# Redesigning a minibinder against profilin

The target is profilin from *Anaeramoeba flamelloides*.

Target sequence: MSWDSYVETSFVGSGHVSMGAIVGFAGNVWAQTKGMNLKPDEVQRIYEGFDDLGKLFNNGIVIGGVKYIFLGGGEFLKGKKGQDGVIVYKTKTALVIGIYKEGIQTGNCLSVCGKFADWLSDNGY

Starting binder sequence: SRAIRRMLLRTYKDHIDYILKQAKTVEEAEEGFAEALGLFDLAAKEFGVSAEDRARMRRELEEYYAEQLAPWKARQ

Computed backbone of the complex, before any changes:
Amino acid sequence: MSWDSYVETSFVGSGHVSMGAIVGFAGNVWAQTKGMNLKPDEVQRIYEGFDDLGKLFNNGIVIGGVKYIFLGGGEFLKGKKGQDGVIVYKTKTALVIGIYKEGIQTGNCLSVCGKFADWLSDNGY
Amino acid sequence: SRAIRRMLLRTYKDHIDYILKQAKTVEEAEEGFAEALGLFDLAAKEFGVSAEDRARMRRELEEYYAEQLAPWKARQ
Repeated sequence: MSWDSYVETSFVGSGHVSMGAIVGFAGNVWAQTKGMNLKPDEVQRIYEGFDDLGKLFNNGIVIGGVKYIFLGGGEFLKGKKGQDGVIVYKTKTALVIGIYKEGIQTGNCLSVCGKFADWLSDNGY
Repeated sequence: SRAIRRMLLRTYKDHIDYILKQAKTVEEAEEGFAEALGLFDLAAKEFGVSAEDRARMRRELEEYYAEQLAPWKARQ
């Protein structure tokens, strides 16, 4: 069973996430959907942002060169670009990133990403 | 939900603290706070927070800013 399979079935298959990724804190991608183009320095900045929300307010959340305005966070991070949004959860070992496009409700994307992050955590990740 | 409203208030109070830490003049503080309130409105709408709750939360943020601004001015 691959991490790619989980991202496809749990994220895209849900209908509440348009693109997604699971990535280690060093930027090592466990899985990502096509088009994410996630870069290691972007991952590191997101990881650091969980402990410094001021940097997120200043710099936004950047994924694949796409900047999302930071709107709030704590246990997760929320960003927005136009009608598109991003949700990031952090586990002990990885970031769970979900991107959603116009037509998808923030709460549904948040729930799908959060449940998957909980599953990873429950399984030691 | 109540958890989301608590998170937003925490987030934006922390942001106000940061704005005042960086501001060098009252004008910079006022501009920063105005921008933060605009962003708060956008964020609260994104999370589906009712107009009634957004208004109450905005007042709480305004009160918090006023409370922090007075001692900040005294330190300038």

All structures and outcomes here are computed predictions, not measurements, and real binding may differ.

## 1. L39W

The binder change L39W scores far below the starting design, which remains the current lead. In helix 2, L39 rests against the target's F57; with tryptophan, the binder has no reliable placement. The bulky indole probably does not fit where leucine does.

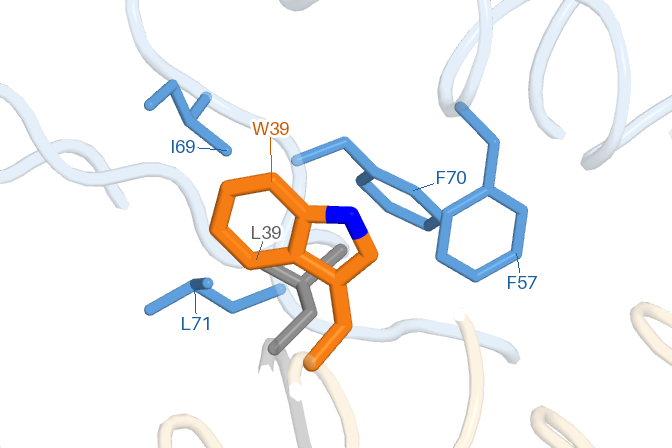
L39W near target F57, F70 and L71, with the old side chain gray, the new one orange and target residues blue. Throughout, dashed lines are the polar contacts of just the one model drawn; the discussion ignores those that don't recur across predictions.

## 2. H15Y

With H15Y, predicted binding is improved, and this design becomes the current lead. Both side chains reach from helix 1 to the target's F57. The partner is the same, but the larger tyrosine may cover its nonpolar ring better.

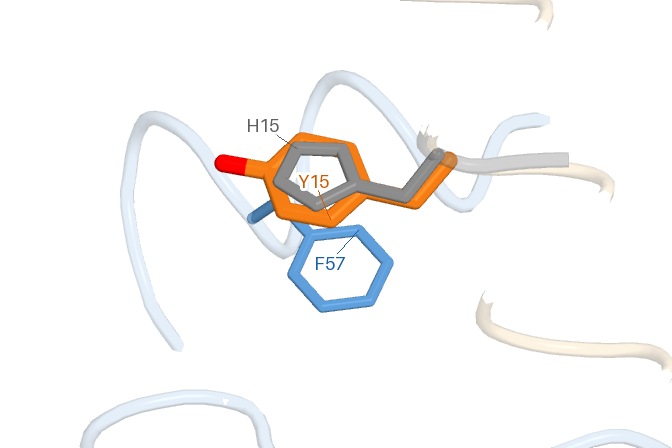
H15Y beside target F57.

## 3. F47H

F47H brings a large predicted loss. In helix 2, F47 nestles among the target's F76, K78 and T106, whereas the histidine design has no convincing bound arrangement. A smaller, more polar ring seems a poor substitute in this spot.

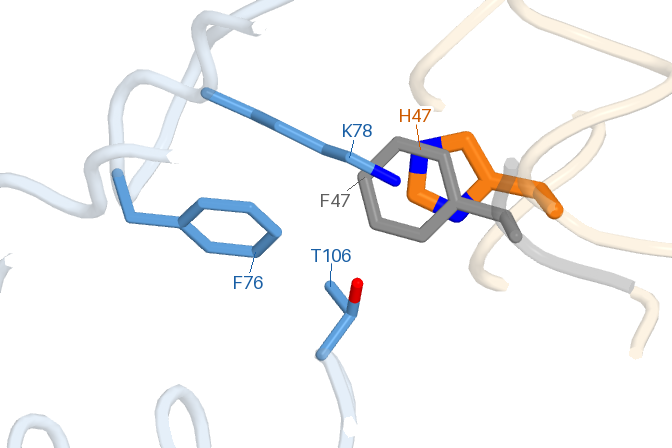
F47H among target F76, K78 and T106.

## 4. F47Q

Predicted binding is sharply reduced by F47Q. Glutamine replaces the ring that meets target F76, K78 and T106 with a flexible polar amide, and the complex becomes uncertain. Together with histidine, this suggests that the site needs a substantial hydrophobic surface.

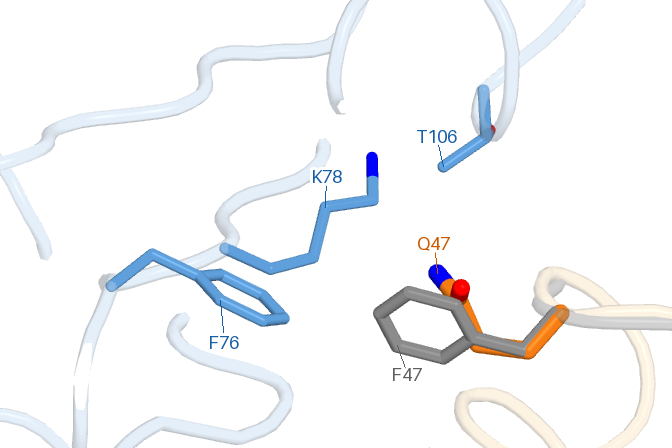
F47Q laid onto the earlier design's pose, with target F76, K78 and T106.

## 5. E46T

The E46T design falls far below the current lead. From helix 2, E46 forms salt bridges to the target's K78 and K80, hydrogen-bonds to its Y100 and T106, and touches its L71. Threonine leaves the binder without a dependable position, plausibly because a short, neutral side chain cannot pair with the lysines.

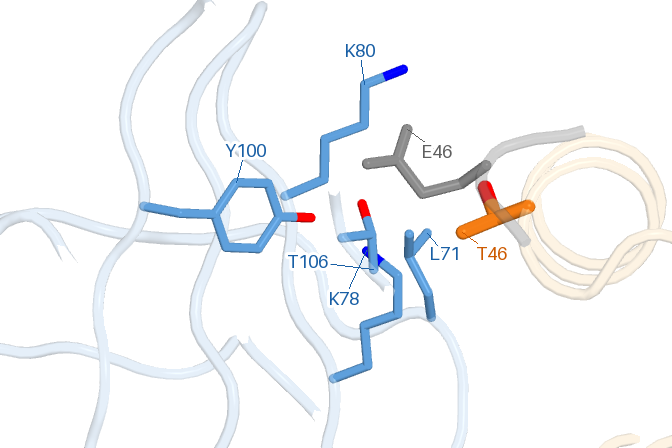
E46T with target L71, K78, K80, Y100 and T106.

## 6. D14I

D14I gives a predicted gain and joins H15Y in the current lead. The aspartate in helix 1 only grazes the target's L53, while isoleucine settles against it. Offering that leucine a hydrocarbon neighbor in place of a charge likely explains the gain.

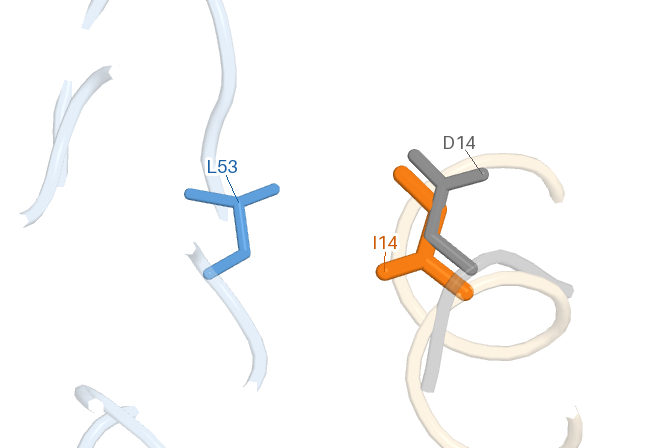
D14I beside target L53.

## 7. Y15R/A43G

Predicted binding is essentially unchanged by Y15R/A43G, and the pair is not kept. Arginine still lies against target F57, as its long chain and flat charged tip allow. Glycine in helix 2 retains little of alanine's contact with target L71. Binder L39 also loses target F57, and binder E46 loses target L71. The changes could each be neutral or could offset one another.

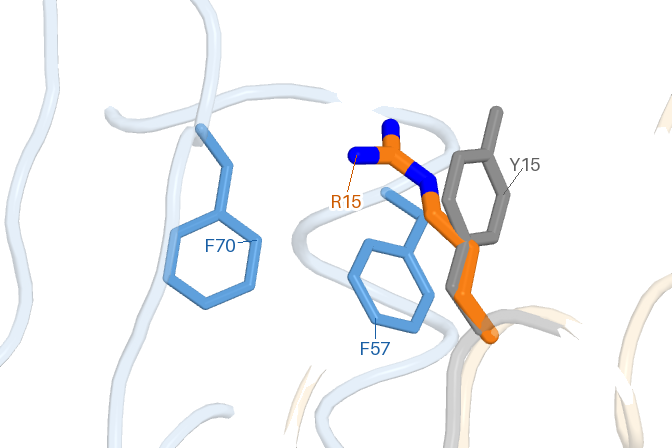
Y15R with target F57 and F70.

## 8. Y15W

Y15W scores about level with the current lead, so tyrosine stays. Tryptophan keeps the contact with target F57 and extends to target G54 and N58. Touching more of the target does not automatically bring a predicted gain.

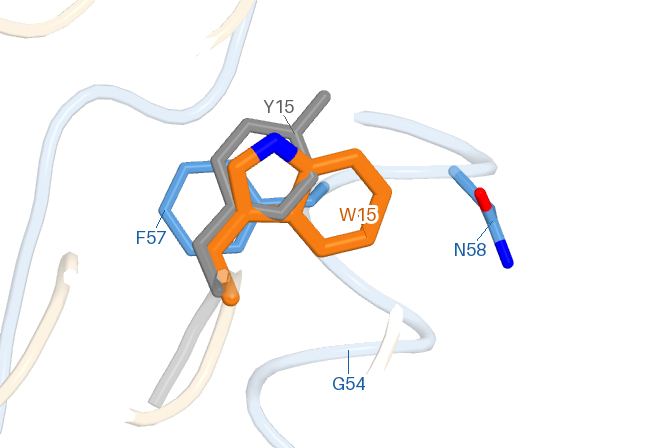
Y15W with target G54, F57 and N58.

## 9. A43I

With A43I, predicted binding is greatly reduced. Alanine's methyl group sits against target L71, and the isoleucine design cannot be placed with confidence. Since glycine is tolerated alongside Y15R, crowding by the larger, branched side chain is a reasonable explanation.

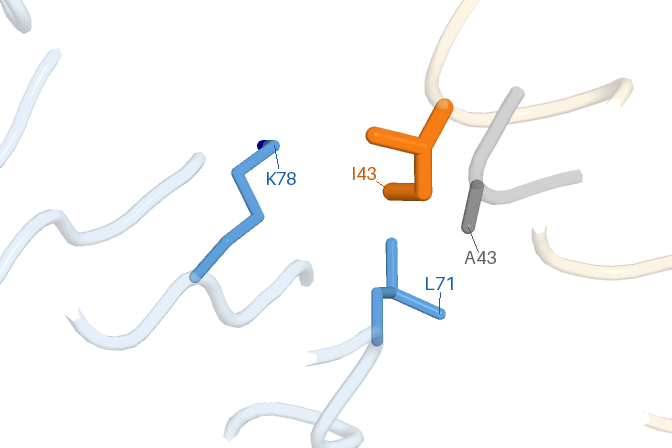
A43I near target L71 and K78.

## 10. Y12M

Y12M produces a large predicted loss. In helix 1, Y12 lies against the target's F57 and L71 and hydrogen-bonds to the backbone of that leucine. Methionine holds no consistent contact, probably because it supplies neither the ring nor the hydroxyl.

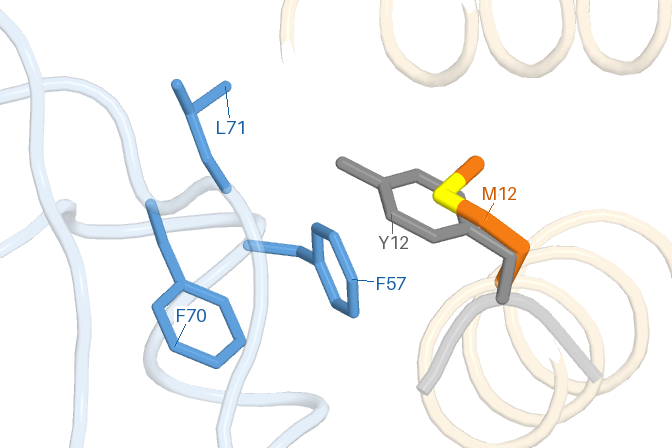
Y12M with target F57, F70 and L71.

## 11. M7R/E46D

M7R/E46D scores above the current lead and replaces it. In helix 1, M7 lies over the target's G72, G73 and F76. Arginine instead reaches a target helix, running along L110 and G114 to form a salt bridge with D118, and also hydrogen-bonds to target Y89. The shorter acid at binder position 46 preserves the salt bridges to target K78 and K80, leaves L71, and makes hydrogen bonds with Y100 and, through backbone, T106.

The whole binder shifts. Its I4 meets target G107, its R10 pairs with target E75, and its T11 leaves target F57 and G72, trading a hydrogen bond to the G73 backbone for packing there. This design alone cannot tell us which change earns the gain.

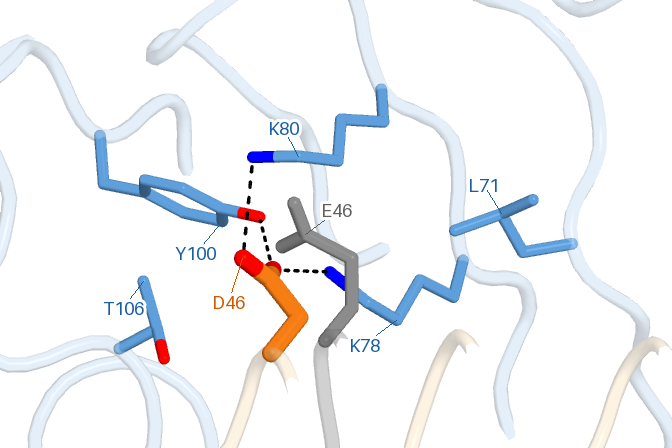
E46D with target L71, K78, K80, Y100 and T106.

## 12. R7P

Predicted binding is strongly reduced with R7P. Proline gives up arginine's contacts with target Y89, L110, G114 and D118 and merely brushes G73 and G74. The binder shifts, and its R10 loses the salt bridge to target E75. Lacking a backbone NH, proline may also disturb helix 1.

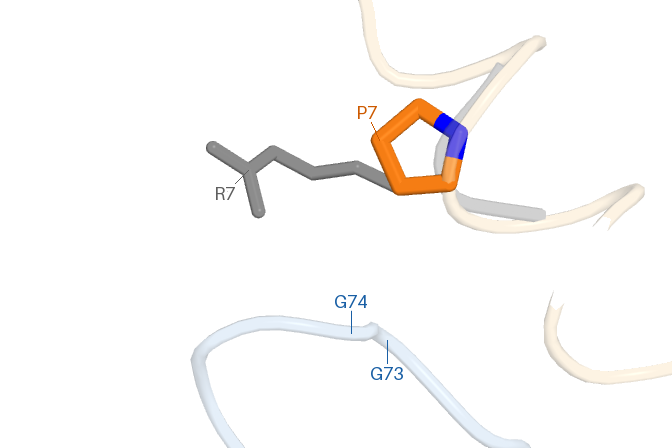
R7P near target G73 and G74, with the old binder laid onto the new pose.

## 13. E35I

E35I leaves predicted binding about the same and is not carried forward. Either side chain leans from helix 2 onto target F57. Glutamate's methylene groups may already provide what this contact needs.

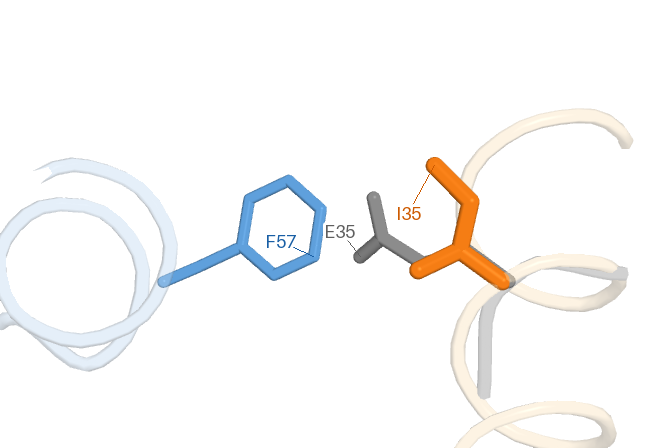
E35I beside target F57.

## 14. R7M/E60V

The R7M/E60V design scores below the current lead. Methionine returns to target G72, G73 and F76, abandoning arginine's links to Y89 and D118, and the binder shifts so that its R10 loses target E75. Binder position 60, in helix 3, has no lasting target contact as either residue. The contacts point toward R7M, although this pair does not isolate it.

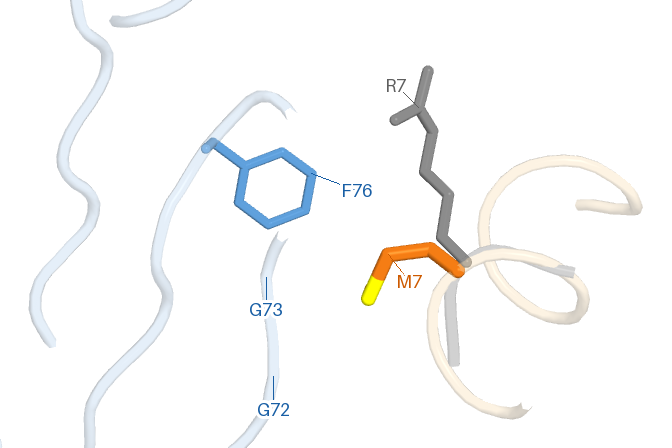
R7M near target G72, G73 and F76, with the old binder laid onto the new pose.

## 15. T11E/Y18L

A large predicted loss follows T11E/Y18L. Binder T11 fits against target G73, G74 and F76 and hydrogen-bonds to the backbone of E75 and F76. Farther along helix 1, Y18 covers target D52, L53 and G54, hydrogen-bonding to D52 and the G54 backbone. With both replaced, no trustworthy complex emerges. Glutamate may be too long and too close to the target's acidic E75, while leucine's side chain cannot form hydrogen bonds.

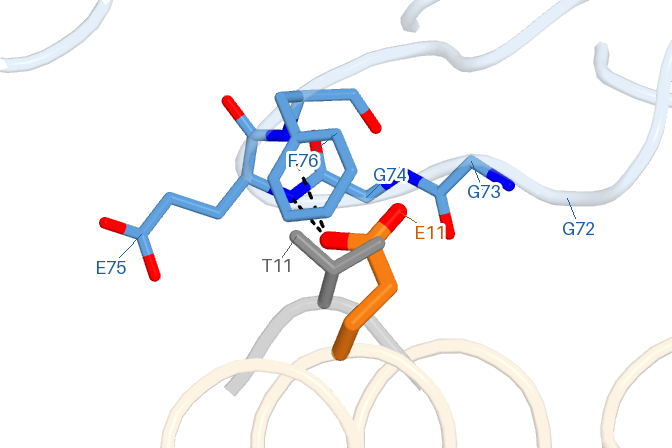
T11E beside the target stretch from G72 to F76.

## 16. D46Y

D46Y scores far below the current lead. Aspartate pairs with target K78 and K80, and with tyrosine the binder's placement becomes unreliable. Both acids are accepted here, while neutral residues small and large are not, so negative charge appears to be the requirement.

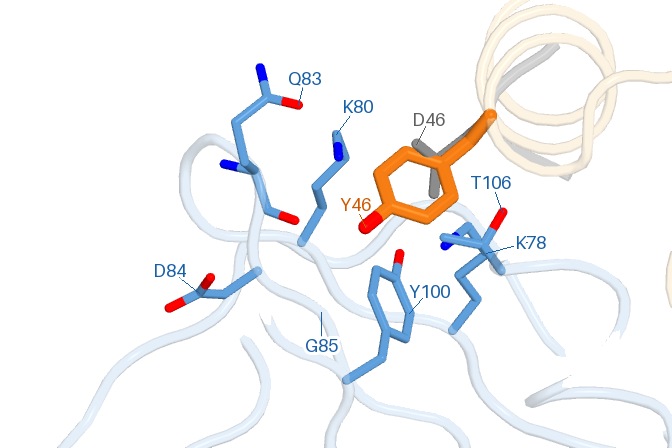
D46Y laid onto the earlier design's pose, near target K78, K80, Y100 and T106.

## 17. Y18L

Predicted binding is reduced by Y18L alone. Leucine keeps target L53 but loses tyrosine's hydrogen bonds to D52 and G54. Elsewhere, binder R7 loses target G114 and D118, and binder D46 loses its backbone hydrogen bond with target T106. New contacts, from binder Q22 to target D52 and binder L39 to target F70 and G72, apparently do not compensate. The loss is milder than in design 15, suggesting that T11E adds harm there.

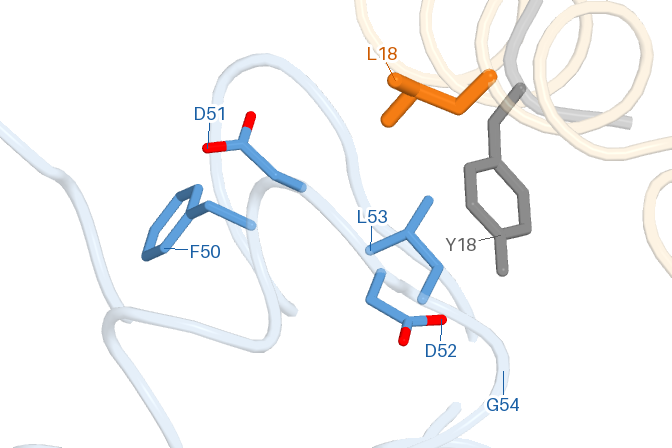
Y18L with target D52, L53 and G54.

## 18. R7M

On its own, R7M gives a predicted loss, and the current lead stands. Methionine again exchanges target Y89, L110, G114 and D118 for G72, G73 and F76, and binder T11 resumes its earlier contacts. Because D46 is still present, this isolates arginine as a contributor to both the shifted pose and the predicted gain. It also shows that E60V is not needed to explain design 14.

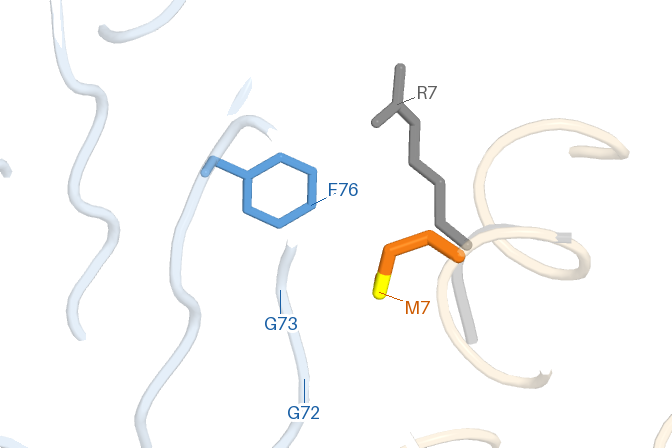
R7M with target G72, G73 and F76, the old binder overlaid on the new pose.

## The final design and what this target wants

The best design is number 11, carrying M7R/D14I/H15Y/E46D. It scores far above the start, with a confidently predicted interface.

Final sequence: SRAIRRRLLRTYKIYIDYILKQAKTVEEAEEGFAEALGLFDLAAKDFGVSAEDRARMRRELEEYYAEQLAPWKARQ

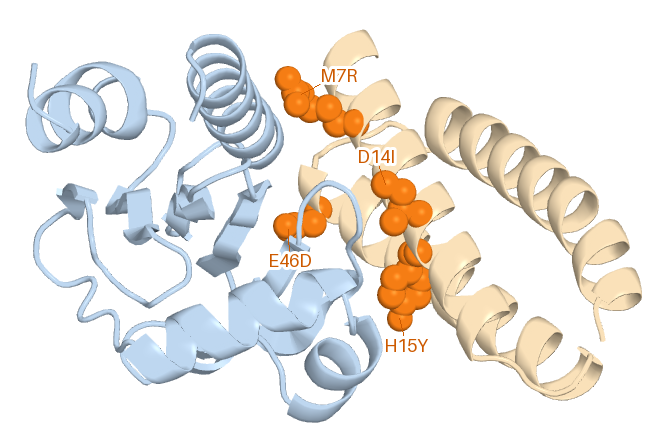
The final complex, with the target pale blue, the binder pale orange and side chains that differ from the start as orange spheres.

On binder helix 1, the predictions favor arginine at 7, reaching target Y89 and D118, and tyrosines at 12 and 18, which combine packing with hydrogen bonds around target L71 and D52 respectively. They also favor hydrophobic isoleucine at 14 and a large side chain, such as tyrosine or tryptophan, at 15. Those two preferences emerge before the pose shifts; in the final complex, I14 meets target G74 and E75, and Y15 meets target L53, F70 and G72. A small hydrogen-bonding threonine appears to suit position 11, though the evidence is indirect.

On helix 2, the predictions favor an acid at 46 facing target K78 and K80, and phenylalanine at 47 among target F76, I87 and L110. Leucine at 39 and a small residue at 43 complete the fit, while position 35 accepts glutamate or isoleucine. They disfavor added bulk at 39 or 43, polar replacements at 47, neutral residues at 46, proline at 7, and trading the tyrosine at 12 or 18 for an aliphatic side chain.